# Minibinder substitutions against Moraxella UPF0301 protein AO384_1363

Target sequence: MTNPQKLIHHFLIPSPQMTDERFMDAVIYICRHTKEGAWGFIINQPLPNSVGGLLTELEVPVTASAMQVPAMNGGPVRPEAGFILHTGQPVYKSSFAISENVCLTTSKDILEQLSYDGLKHYLLCMGYCNWGKGQLDAEMAFGDWYACPADLPTLFSTPFEDRLKVCYDKLGIDLDKLTTMIGHA

Starting binder: QSRHLSLWYLKPRPTPNGDGGLRIDIEVAEVDMDDEELDDDLDEEERELIRDVLDMLRRLAEEQEEQQ

All structures were computed rather than measured, as was every verdict on whether a substitution strengthened, weakened or maintained binding.

1. The first candidate changed the binder's Y to L at position 9, L to I at 10, E to Q at 48 and L to A at 60. It ranked far worse than the starting design, which remained the reference. On the first strand, I10 lost target L54. In the helix, A60 no longer reached target W39 and F96, probably leaving those aromatic rings poorly covered.

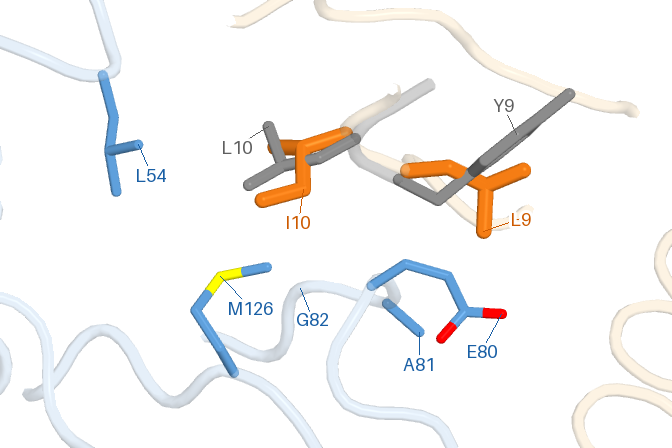
Substitutions at binder positions 9 and 10 near target L54, E80, A81 and M126, with old side chains gray, new ones orange and target residues blue. Only one of the repeated predictions is pictured each time, with dashes for its possible hydrogen bonds; a bond that most other predictions lack is treated as absent in the text.

2. L to F at position 7, L to M at 49, M to L at 56 and R to Q at 59 together ranked better, and became the reference. Q59 hydrogen-bonded to target R32, where an arginine would have brought like charge. F7 traded target F83 for T106, while M49 and L56 kept most of the earlier helix contacts. No substitution could be credited alone.

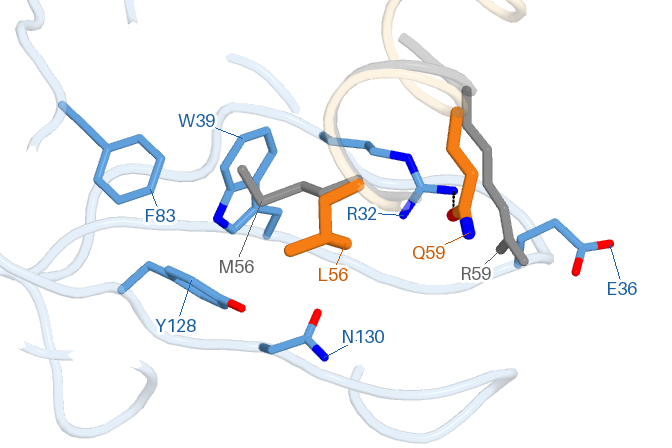
M to L at position 56 and R to Q at 59, with target R32, W39 and Y128.

3. The next candidate carried H to L at position 4, E to S at 27, D to Y at 32 and E to D at 63. It was expected to help binding and replaced the reference. L4 still lay against target K93, and D63 kept the salt bridge to target R32. Y32 gave up a salt bridge to target K93, so the contacts did not readily explain the gain.

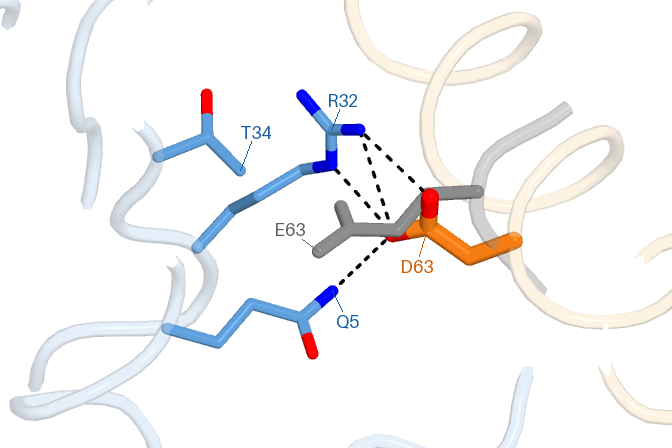
E to D at position 63, with target R32 and T34.

4. With L to V at position 22, S to V at 27, V to F at 53 and L to F at 60, the binder ranked worse, and the reference stood. Positions 22 and 27 made no lasting target contact. F60 added target R32, but F53 exchanged target R78 for Y128, and binder L56 lost target F83. Two new rings may have crowded the helix face.

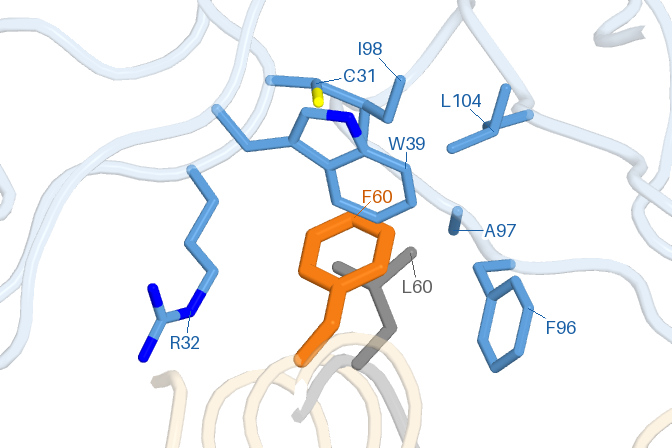
L to F at position 60, with target R32, W39, F96 and I98.

5. L to N at position 5, F to V at 7, W to E at 8 and Q to L at 64 were expected to hurt greatly and were discarded. No reliable binding mode emerged. Binder W8 had nestled among target I84, L111, L124 and M126, a hydrophobic pocket likely to be hostile to glutamate.

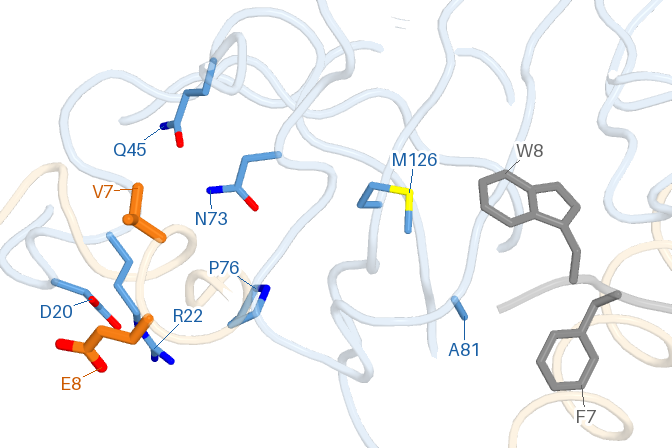
W to E at position 8 and F to V at 7, laid onto the earlier design's pose, with target P76, A81 and M126.

6. This candidate combined L to N at position 10, I to A at 26, V to Q at 28 and E to Q at 30. It ranked far below the reference and was dropped. N10 kept its backbone hydrogen bond to target E80 but lost M126. On the second strand, A26 and Q28 largely gave up target K108, suggesting that nonpolar bulk against the lysine's stem mattered.

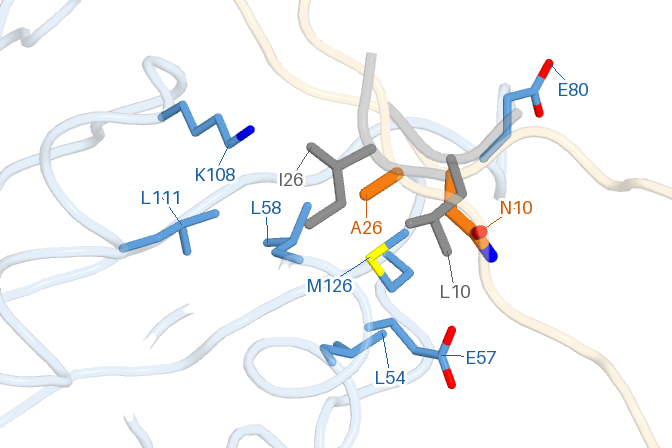
I to A at position 26 and L to N at 10, with target L58, K108 and M126.

7. Changing R to H at position 3, L to W at 5, L to D at 10 and L to M at 56 gave a far worse ranking, leaving the reference in place. The binder could not be placed with confidence. M56 had been accommodated in the starting design, so a likelier cause was aspartate where leucine had covered target M126.

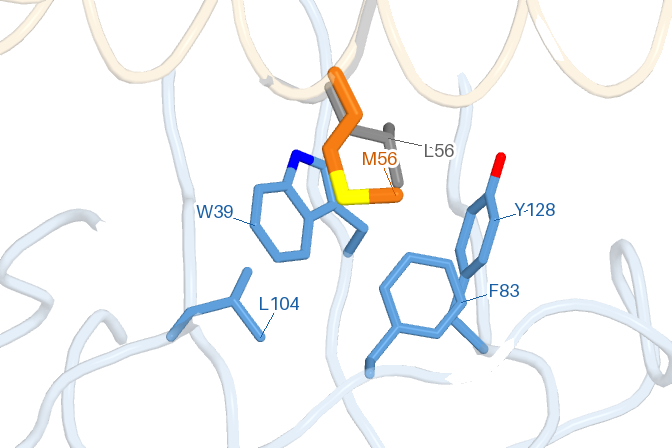
L to M at position 56, with target W39, F83 and Y128.

8. S to H at position 6, D to N at 25, L to H at 57 and L to Y at 60 ranked worse and were not kept. H6 preserved the hydrogen bonds to target S94 and T106, and N25 removed a like charge near target E57. However, Y60 lost target W39 and I98, and binder R3 lost target S95 and F96, which perhaps outweighed that relief.

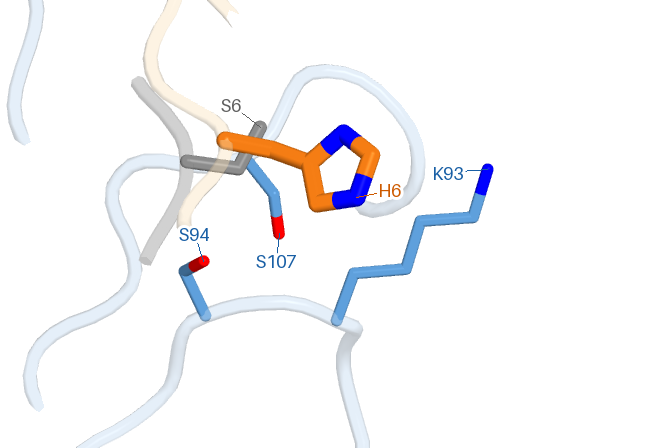
S to H at position 6, with target K93, S94 and S107.

9. The substitutions were L to K at position 5, M to F at 49, L to F at 56 and L to K at 57. They were expected to hurt badly, and the reference stayed. The model settled on no dependable complex. Binder L57 had rested on target F96 and T106, where burying a lysine would probably be costly.

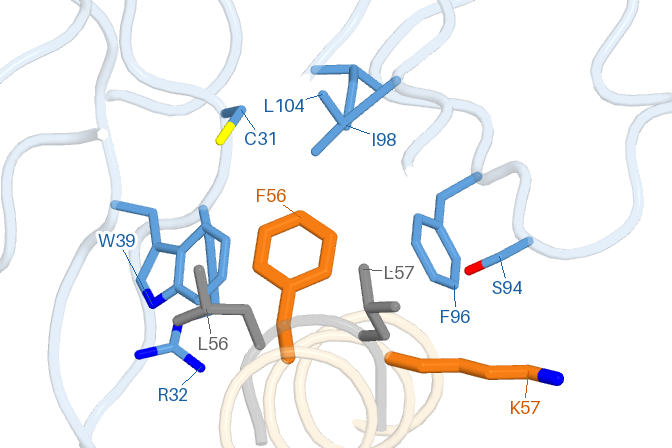
L to F at position 56 and L to K at 57, with target R32, W39 and F96.

10. A candidate with R to E at position 3, L to I at 10, E to L at 30 and L to I at 60 ranked far worse and was set aside. E3 made neither of the arginine's contacts with target S95 and F96. I60 lost target I98, and although I10 retained target M126, nearby binder W8 lost target I84. Branching close to the backbone may have fitted less well than leucine.

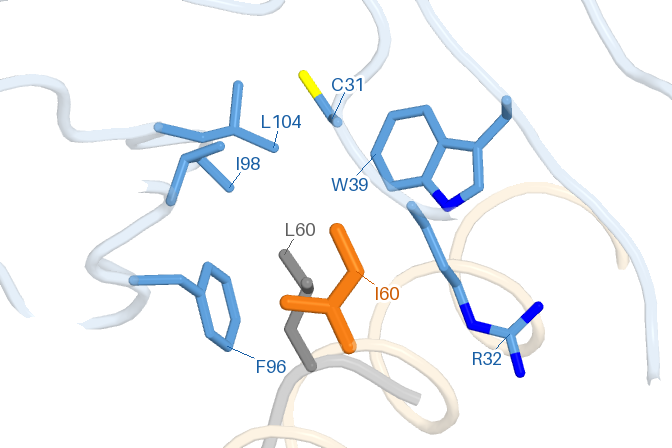
L to I at position 60, with target W39, F96 and I98.

11. I to Y at position 26, V to T at 28, D to N at 52 and A to R at 61 were expected to hurt and were not carried forward. N52 reduced the salt bridge with target R78 to a hydrogen bond, and Y26 and T28 largely left target K108. R61 reached target S95 and F96, but binder R3 lost both, so this was apparently just an exchange.

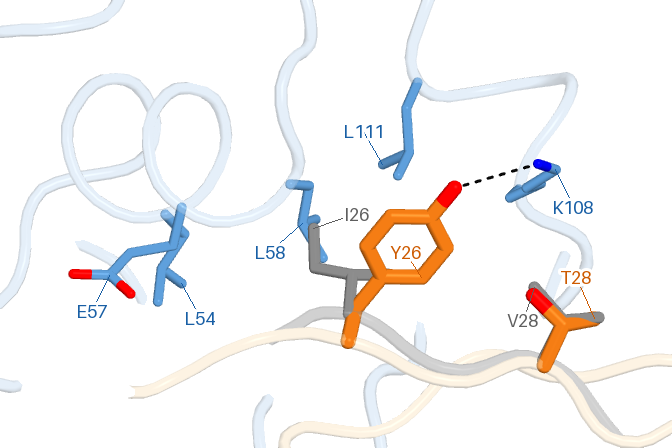
I to Y at position 26 and V to T at 28, with target L58 and K108.

12. Next came L to E at position 4, Y to F at 9, L to V at 10 and L to Q at 60, which ranked worse and left the reference unchanged. Q60 hydrogen-bonded to target W39 and the C31 backbone but lost I98. These polar contacts may have been a poor trade for nonpolar packing. Binder W8 again lost target I84.

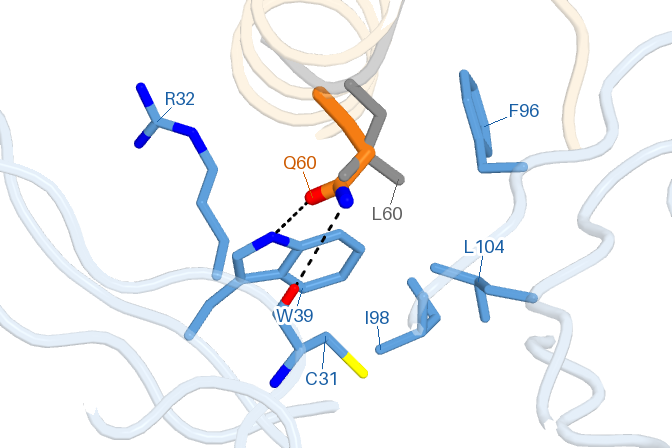
L to Q at position 60, with target C31, W39, F96 and I98.

13. The set of R to Y at position 3, R to K at 23, V to W at 53 and L to E at 57 ranked far worse and was rejected. Y3 had no persistent target contact. W53 reached target T106, which E57 of the binder no longer touched. That glutamate sat against the ring of target F96, probably an unfavorable place for a negative charge.

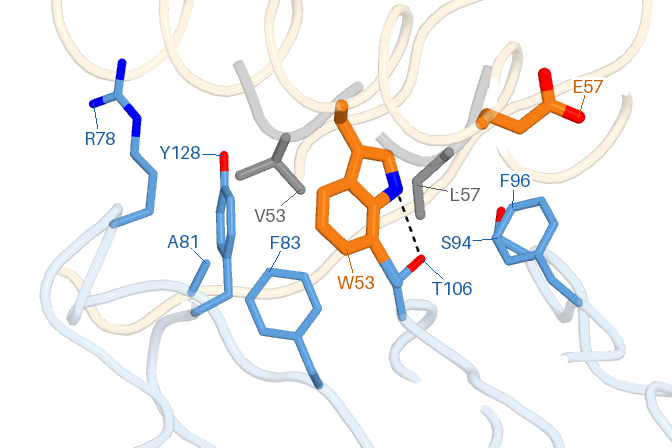
V to W at position 53 and L to E at 57, with target F83, F96 and T106.

14. R to S at position 3, S to Q at 6, F to E at 7 and L to I at 57 were expected to hurt, so the reference was retained. The first strand appeared to shift: Q6 paired with the backbone of target K108, and binder W8 lost its backbone bonds to target G82 and T106. New hydrogen bonds from E7 to target S94 and T106 seemingly did not compensate.

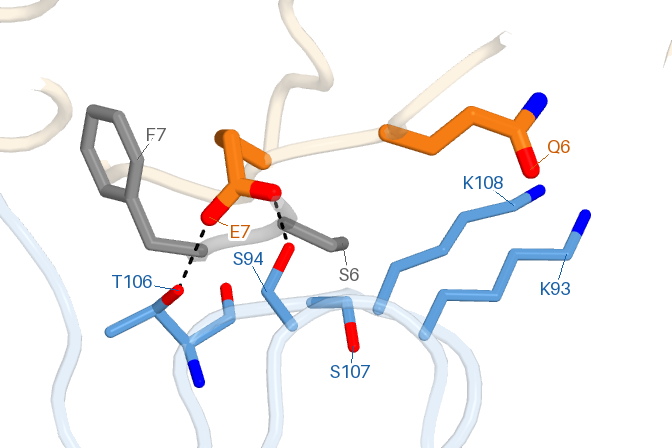
S to Q at position 6 and F to E at 7, with the old binder laid onto the new pose beside target S94, T106 and K108.

15. This candidate had F to Y at position 7, Y to Q at 9, V to H at 28 and E to D at 45. Its ranking was far worse, and it was dropped. Y7 lost target A81 and only grazed T106, perhaps because the hydroxyl did not fit. H28 loosened contact with target K108, as the other polar replacements there had.

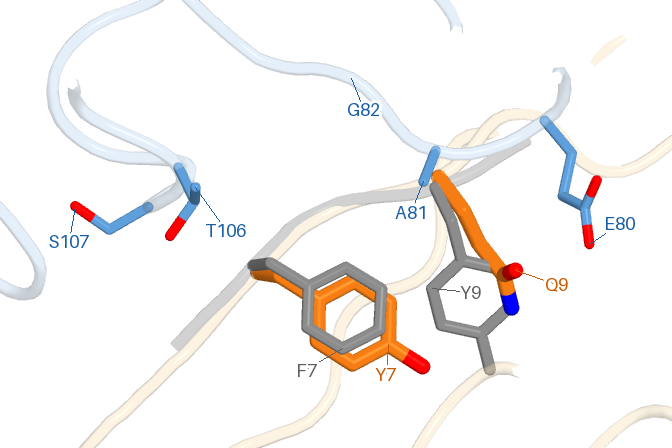
F to Y at position 7 and Y to Q at 9, with target E80, A81 and T106.

16. Substituting R to Y at position 3, L to W at 5, W to F at 8 and L to F at 56 was expected to hurt severely, and the reference held. F8 kept the backbone pairing but lost target K108 and M126, suggesting that the smaller ring underfilled the pocket. F56 moved from target F83 and Y128 toward C31, R32 and L104.

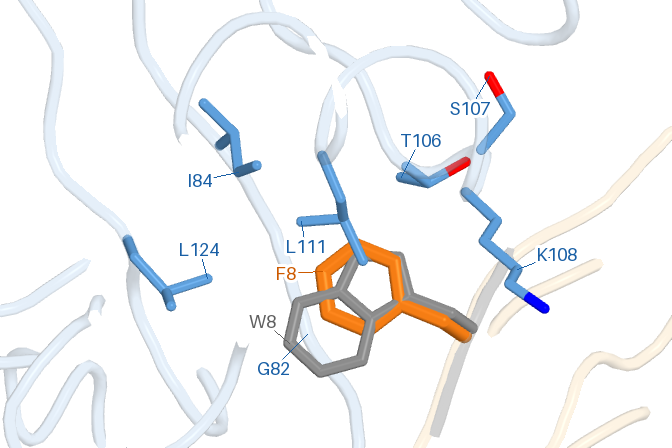
W to F at position 8, with target I84, K108, L111 and L124.

17. With F to L at position 7, D to E at 25, E to I at 45 and L to Y at 60, the candidate ranked worse and was not adopted. Y60 gained contacts, including a hydrogen bond to the backbone of target A97. But L7 lost target A81, binder L56 lost target F83 and binder Q59 lost target W39, possibly because the larger ring displaced its neighbors.

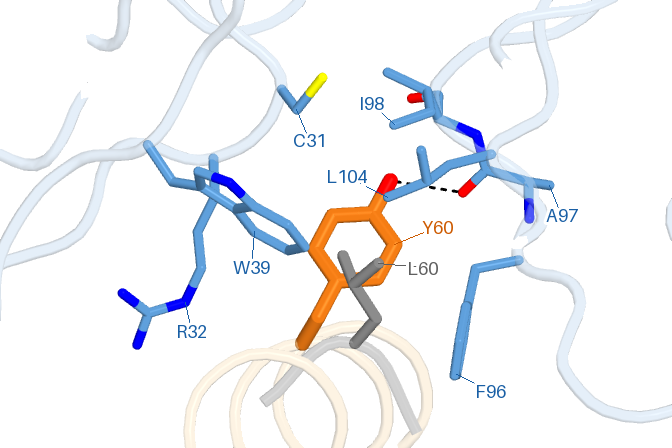
L to Y at position 60, with target R32, W39, F96 and A97.

18. L to S at position 5, L to E at 56, Q to E at 59 and A to V at 61 ranked worse and were discarded. E56 formed a salt bridge with target R32 but lost F83, while binder D63 lost its own bridge to that arginine. E59 gave up hydrogen bonds to target R32 and W39. The added acids may simply have competed for one partner.

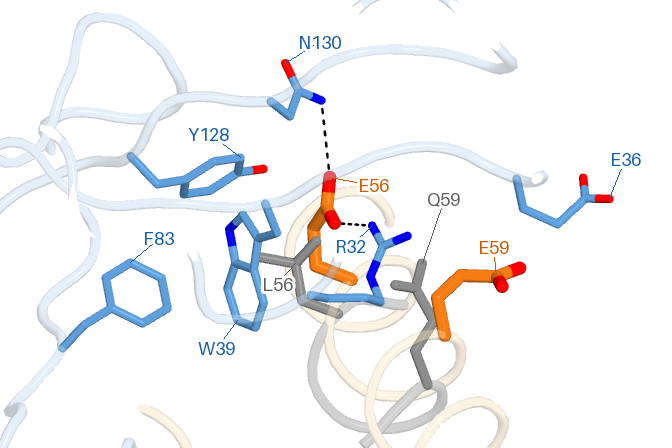
L to E at position 56 and Q to E at 59, with target R32, W39 and F83.

The best design was candidate 3, which included the substitutions of candidate 2. It ranked far better than the start, with a confidently predicted interface.

Final binder: QSRLLSFWYLKPRPTPNGDGGLRIDISVAEVYMDDEELDDDLDEEEREMIRDVLDLLRQLAEDQEEQQ

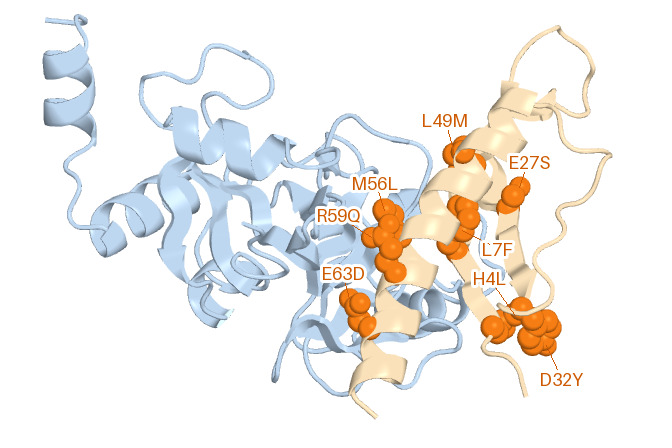
The whole final complex, with the target pale blue, the binder pale orange and side chains that differ from the start as orange spheres.

Substitutions always came in groups, so preferences at single positions were inferred. The predictions favored a first strand hydrogen-bonded to the target through binder positions 6, 8 and 10. It carried W8 in the pocket of target I84, L111, L124 and M126, with F7 on target A81 and L10 on target M126. Nonpolar I26 and V28 on the second strand suited target K108, and binder R3 suited target S95 and F96.

On the helix, the predictions favored V53 and leucines at 56, 57 and 60 over target W39, F83, F96 and Y128. Polar groups belonged at the rim, with binder D52 at target R78, and binder Q59 and D63 at target R32. They disfavored charges at the nonpolar positions, a smaller ring at 8, bulky aromatics on this helix face and any shift in the strand pairing.